# Nanobody design review: a Cytophagales arsenate reductase

The target was a glutaredoxin-family arsenate reductase from Cytophagales, possibly a single domain of it. Its site spanned several strands, neighboring loops and a helix. The structures and binding effects described here were all predicted by computer, and none was measured.

Target sequence: MEFSNRQVTIFYKPEEKKDKNTYDLAMQLSEHILGIDVLKQKITETQLIEILNHLKRTPADLVDKSSDTYIKKYEGVDLTDDDWIKALTANPEMLFTPIVFFGKRGMLVDTPSRVLDLDPTHGFNDLKT

Starting nanobody: QVQLVESGGGLVQAGGSLRLSCAASRRGSGFAIMAWFRQAPGKEREFVAKIIFFFDTATYGDSVKGRFTISRDNAEYLVYLQMDSLKPEDTAVYYCAATRNFNDSSRPEDYDYWGQGTQVTVSS

Folding the sequences together gives this model.
């Protein structure tokens, strides 16, 4: 087992069904799970940049295009990466969630069951592990 | 309940090195940030170093930059403080602290869990 990957960290909106279902499935990855409610705990620009670097994603990938703020203020607007970072930190409801890390492996989870892919051995029967 | 236990304190000569360890109980919890603070007699607790647990991103107080290194052991929820080039003014009780909040903070009141402390004494 890889020691560095024992904790699961999930950035999520606990009241949303997709996010709650993802949290519940992520408990299969580890006994140690840290849930960060992005609506209650402010994520700074520096922290968002670090999340993006580990995901290897652009800030635009983290925009929840179904959010009211996106639709009302940002739909059809072409922002720079820096401006997207500022918009996302100022409007946490616009952040796409859940974002899940299992050690150094991170994922934007669009379908809850995909979170199990963070463990490359998950879903193998016992003879393959 | 989470419990933090420091070890590795002791007496060391100026210019020497010491490595502190902080062990956390592992059942049922994860952490966002783990940190070291220190307190010399008659002084307030001073921030020493912190690590954002899942990214291993480290931050240091100005008085220890370049001399101290915070790191962690993946499997044991162990956090280390490697202290090099020690000075008499580094003499203090060193405390391990942790929080489940992702707020980036160097203030003691923002940390929820604390160890009992370990004494480091640096003689001239």

Numbering runs sequentially along each chain, without an antibody scheme. All swaps were in the nanobody, and each candidate was made from and compared with the best design so far, called the parent sequence.

1. Lysine in place of Arg26 and alanine in place of Gly28 ranked worse. Both original CDR1 residues had grazed the target's His32, and Gly28 also its Glu31. The candidate could not be placed confidently, so neither swap's role was clear.

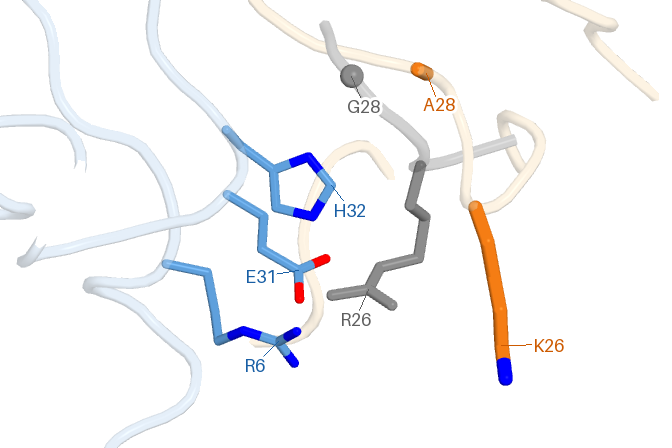
Lys26 and Ala28 overlaid on the parent's pose near target Arg6, Glu31 and His32, with old side chains gray, new ones orange and target residues blue. The close-ups each come from a single predicted structure, whose polar contacts are dashed; the text goes by what most predictions agree on, which may be fewer bonds.

2. Leucine in place of Ser29, with serine in place of Gly30, was predicted to impair binding. Ser29 had made a backbone hydrogen bond to the target's His32, while Gly30 lay loosely against its Gln7, Ile33 and Leu34. No reliable pose emerged to show what replaced those contacts.

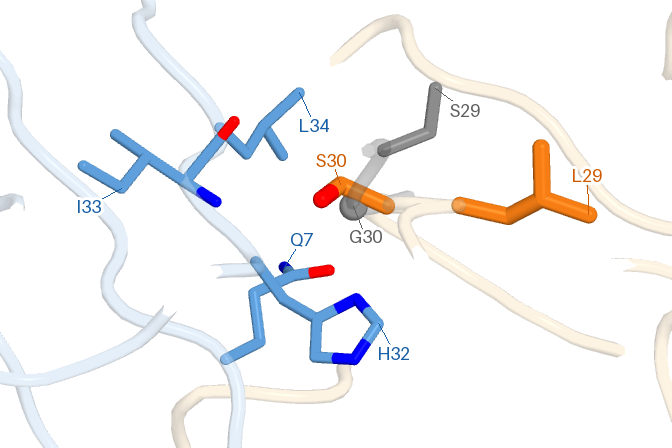
The Ser29-to-leucine and Gly30-to-serine swaps beside target Gln7, His32, Ile33 and Leu34.

3. Alanine in place of Gly30 and tryptophan in place of Phe55 gave a predicted gain and became the parent sequence. Ala30 packed against target Gln7, Ile33 and Leu34, which glycine had only brushed. In CDR2, Trp55 kept the contacts with target Glu50, Ile51 and His54 and reached Phe101, while the binder's Arg27 gained packing against target Glu31. Either swap could have helped by burying more nonpolar surface.

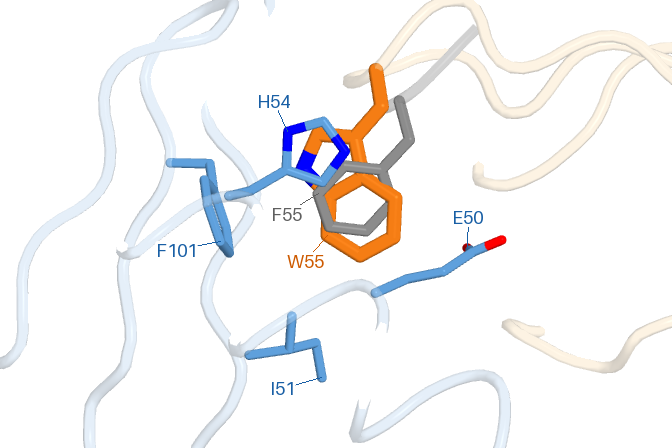
The Phe55-to-tryptophan swap among target Glu50, Ile51, His54 and Phe101.

4. Leucine in place of Phe31 was predicted to destabilize the complex. Its backbone hydrogen bond to target Gln7 survived, but the binder lost Arg27's packing on target Glu31 and Ser29's bond to target His32. The ring may have helped hold CDR1 in shape.

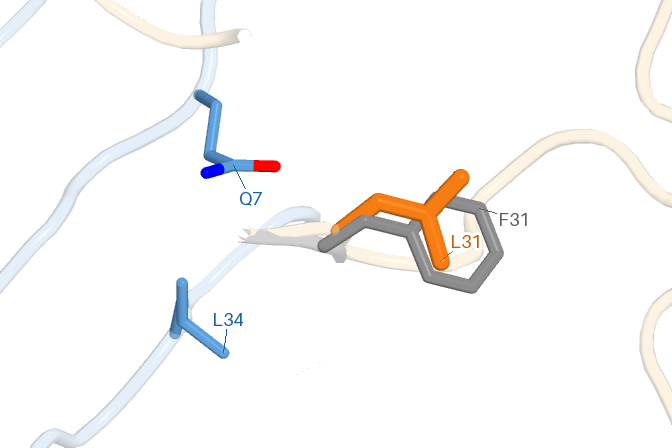
The Phe31-to-leucine swap near target Gln7 and Leu34.

5. Glycine in place of Ala30, with tryptophan in place of Asp104, ranked far worse. In CDR3, Trp104 packed on target Thr46, Gln47 and Glu50, where aspartate had only skimmed Gln47. Gly30, however, gave up the packing on target Gln7, Ile33 and Leu34, and Ser29's hydrogen bond disappeared. The loosening of CDR1 may have outweighed the added helix contact.

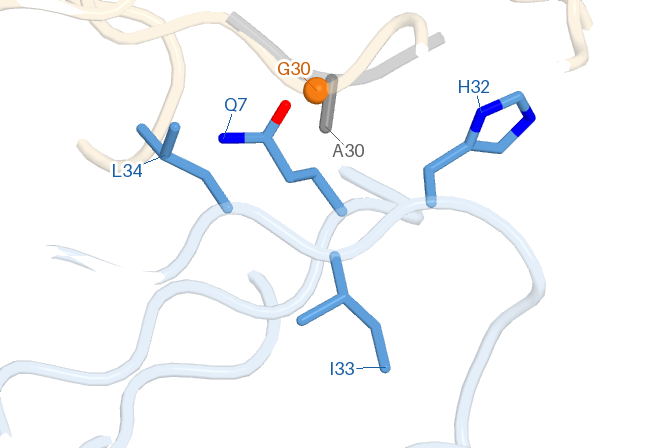
The Ala30-to-glycine swap beside target Gln7, His32, Ile33 and Leu34.

6. With tryptophan in place of Gly28 and aspartate in place of Ser29, the nanobody was far less likely to bind, by the model. The original pair had lain by target Glu31 and His32, and the candidate had no dependable pose. Crowding or repulsion from Glu31 were possible causes.

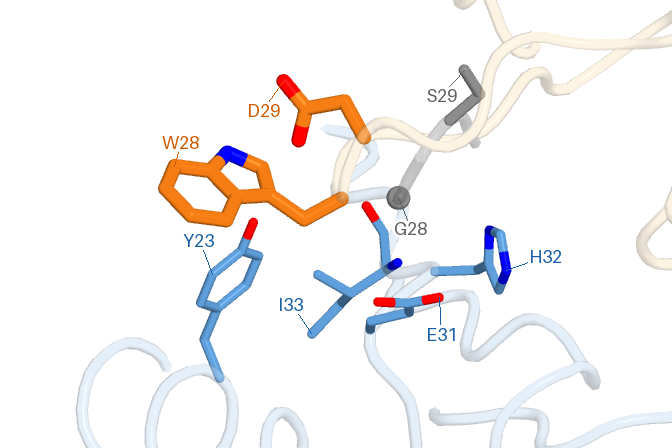
Trp28 and Asp29 overlaid on the parent's pose near target Tyr23, Glu31, His32 and Ile33.

7. Asparagine in place of Phe102 brought a large predicted loss. This CDR3 residue had packed on target Phe11, Ile36 and Gln47, with backbone hydrogen bonds to Gln41 and Gln47. The candidate's placement became uncertain, probably because a small polar amide could not cover that largely hydrophobic patch.

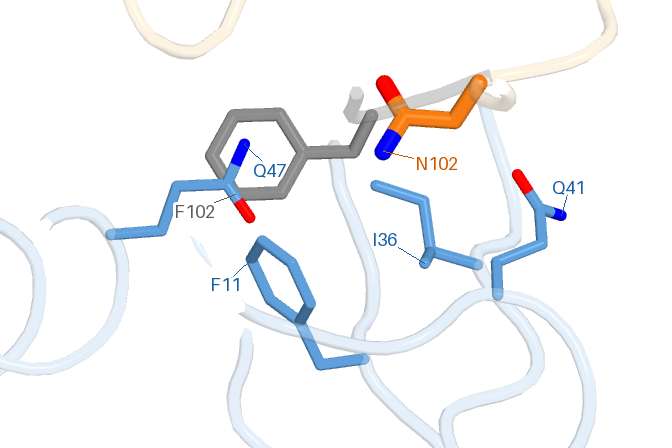
The Phe102-to-asparagine swap among target Phe11, Ile36, Gln41 and Gln47.

8. Valine in place of Gly28 ranked far worse. Glycine had made only slight contact with target Glu31 and His32, yet this swap alone left no trustworthy pose. The loop may have depended on glycine's small size or backbone freedom.

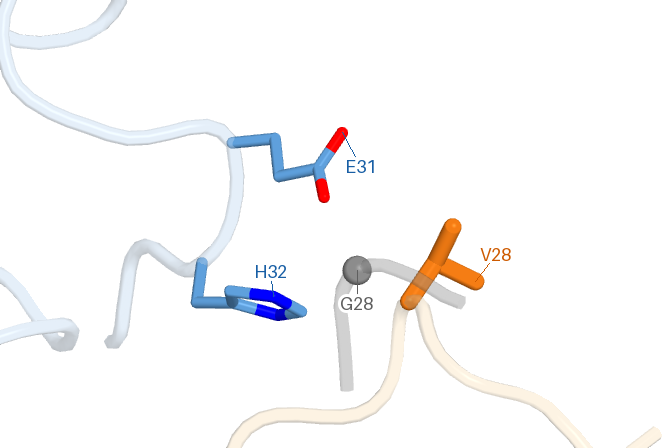
The Gly28-to-valine swap near target Glu31 and His32.

9. Isoleucine in place of Phe54 was predicted to improve binding and was carried forward. In the parent sequence, Phe54 had packed on target Thr9 and Phe11. Ile54 kept those contacts and added Phe101, suggesting that a compact, branched hydrophobic side chain fitted these strands better than a flat ring.

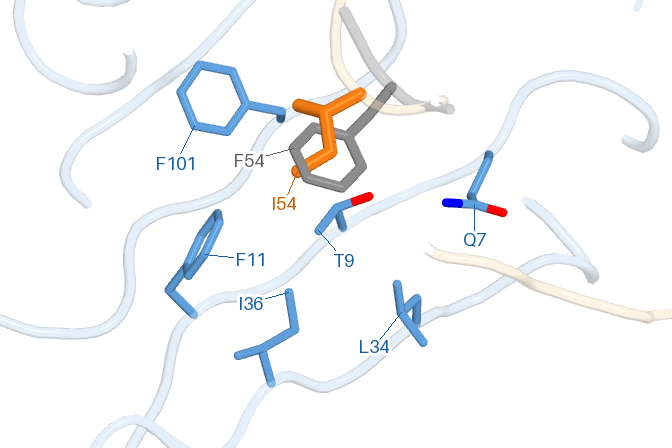
The Phe54-to-isoleucine swap among target Gln7, Thr9, Phe11, Leu34, Ile36 and Phe101.

10. Asparagine in place of Gly28 and methionine in place of Arg100 were predicted to impair binding severely. Gly28 had sat lightly by target Glu31 and His32, and Arg100 had packed on target Leu34. The new pose was too uncertain to interpret. Earlier results cast suspicion on position 28, though methionine may also have contributed.

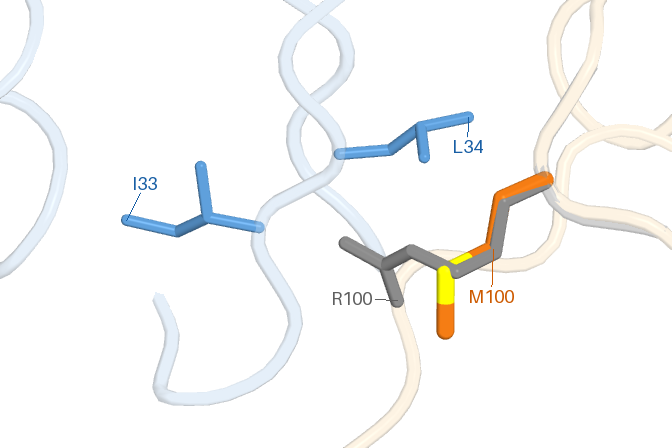
Met100 overlaid on the parent's pose near target Ile33 and Leu34.

11. Phenylalanine in place of Trp55, with tryptophan in place of Asp104, was predicted to stabilize the complex and became the parent sequence. Phe55 retained the packing on target Glu50, Ile51, His54 and Phe101, so those contacts did not require tryptophan. Trp104 turned a glancing contact into packing on target Gln47 and Glu50, although the binder's Ala75 lost a backbone hydrogen bond to target Asn5. Covering the helix and removing a negative charge near Glu50 may have helped, but neither swap was tested alone.

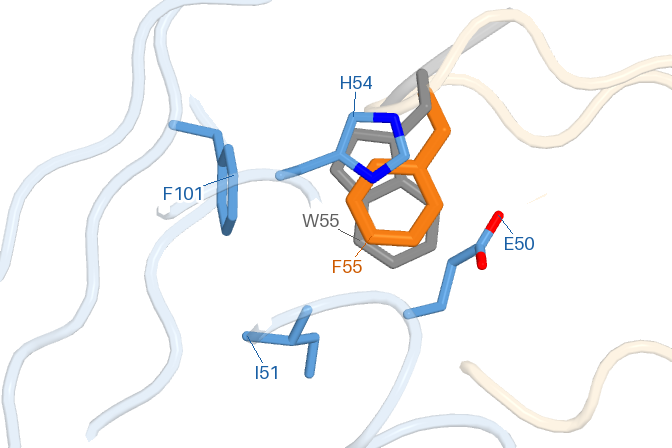
The Trp55-to-phenylalanine swap among target Glu50, Ile51, His54 and Phe101.

12. Asparagine in place of Ser29 and leucine in place of Phe31 ranked worse. Leu31 kept the backbone bond to target Gln7, but Asn29 merely brushed target His32, where serine had hydrogen-bonded. Arg27's salt bridge to target Glu31 and Arg100's packing on target Leu34 also went, suggesting a disturbance that spread beyond CDR1.

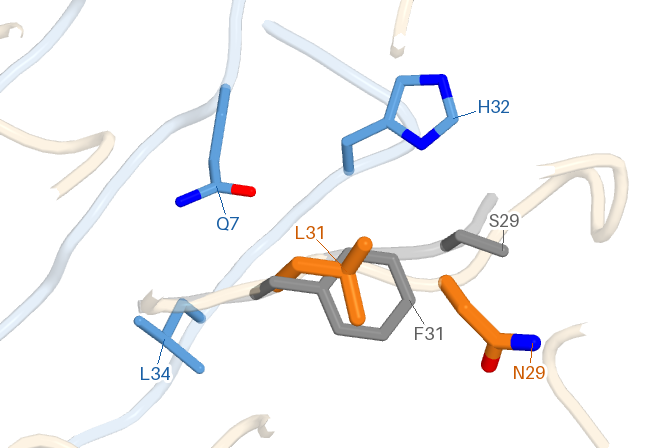
The Ser29-to-asparagine and Phe31-to-leucine swaps near target Gln7, His32 and Leu34.

13. Leucine in place of Phe31, alone on this newer parent sequence, was again a predicted loss. The bond to target Gln7 persisted, and Ala75 regained its bond to target Asn5. These contacts did not explain the result.

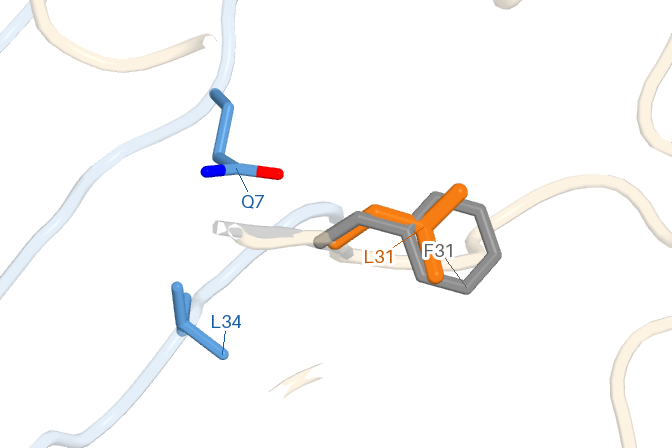
The Phe31-to-leucine swap beside target Gln7 and Leu34.

14. Asparagine in place of Ser29 and glycine in place of Ala30 made binding less likely, by the model. Asn29 traded the hydrogen bond to target His32 for faint contact with His32 and Ile33, and Gly30 no longer packed on target Gln7, Ile33 and Leu34. Arg27's new packing on target His32 apparently did not compensate.

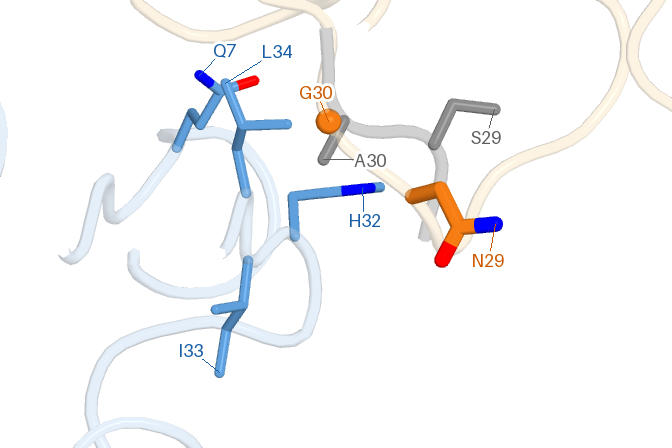
The Ser29-to-asparagine and Ala30-to-glycine swaps near target Gln7, His32, Ile33 and Leu34.

15. Arginine in place of Asn103 left the ranking about the same and was not kept. Both side chains only grazed target Gln47, so the added length and charge seemingly found no partner.

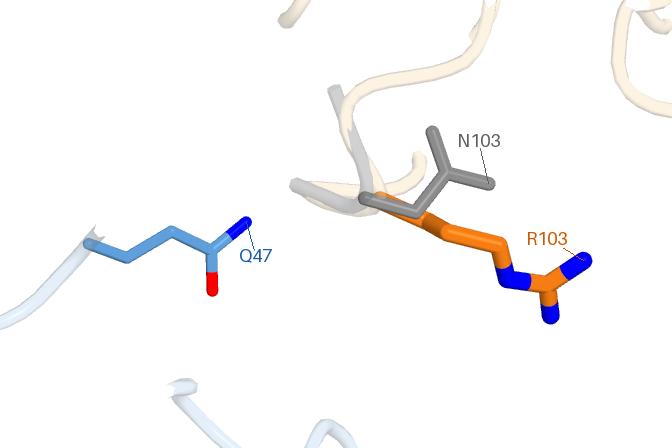
The Asn103-to-arginine swap near target Gln47.

16. Threonine in place of Gly28, with glycine in place of Ala30, was predicted to destabilize the complex. Thr28 turned a slight contact into a backbone hydrogen bond to target His32, while Ser29 switched from His32 to backbone pairing with target Ile33. The loop thus accommodated a side chain at 28 here, but its rearranged bonds may not have offset the loss of Ala30's packing on target Gln7, Ile33 and Leu34.

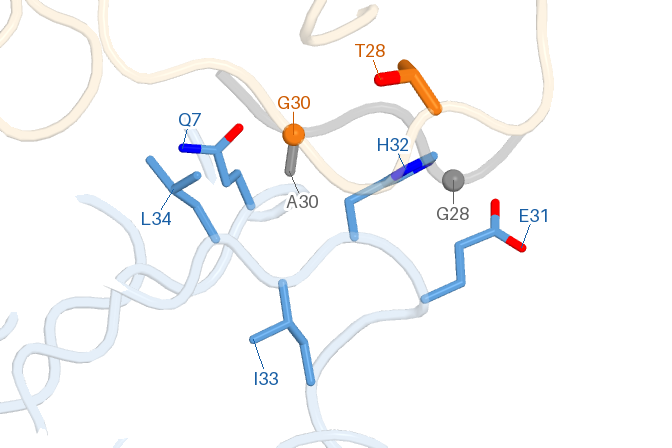
The Gly28-to-threonine and Ala30-to-glycine swaps near target Gln7, Glu31, His32, Ile33 and Leu34.

Candidate 11 was the best overall, differing from the start by Ala30, Ile54 and Trp104. It ranked far better than the starting nanobody, with a moderately confident predicted interface.

Final nanobody: QVQLVESGGGLVQAGGSLRLSCAASRRGSAFAIMAWFRQAPGKEREFVAKIIFIFDTATYGDSVKGRFTISRDNAEYLVYLQMDSLKPEDTAVYYCAATRNFNWSSRPEDYDYWGQGTQVTVSS

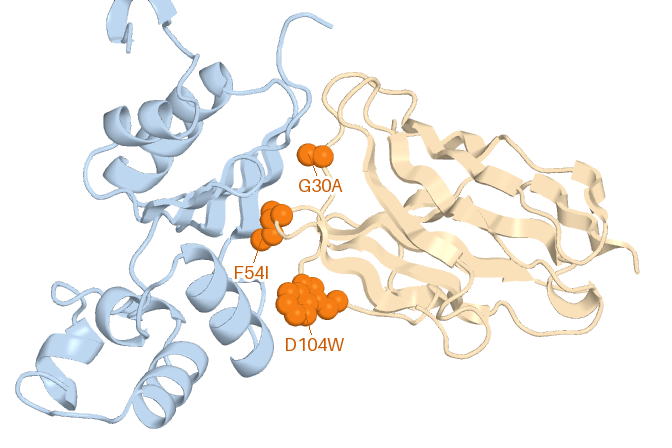
The whole final complex, with the target pale blue, the nanobody pale orange and side chains that differ from the start as orange spheres.

For this target, the predictions favored hydrophobic cover across the strands and helix. That meant the binder's Phe102 against target Phe11, Ile36, Ile43 and Gln47, a branched Ile54 against target Thr9, Phe11 and Phe101, and an aromatic ring at 55 against target Glu50, Ile51, His54 and Phe101. Trp104 extended this cover along the helix, though its individual benefit remained unresolved.

In CDR1, the predictions favored a small residue at 30, with alanine packing on target Gln7, Ile33 and Leu34, flanked by Ser29 and Phe31 bonding to target His32 and Gln7. The binder's Arg27 salt bridge to target Glu31, Arg100 on target Leu34 and framework Tyr77 on target Gln7 and His32 completed the interface, without being tested individually. The predictions argued most directly against asparagine at 102, valine at 28 and leucine at 31. Every candidate that replaced Gly28 or Ser29, or removed Ala30, also ranked worse, although most carried a second swap.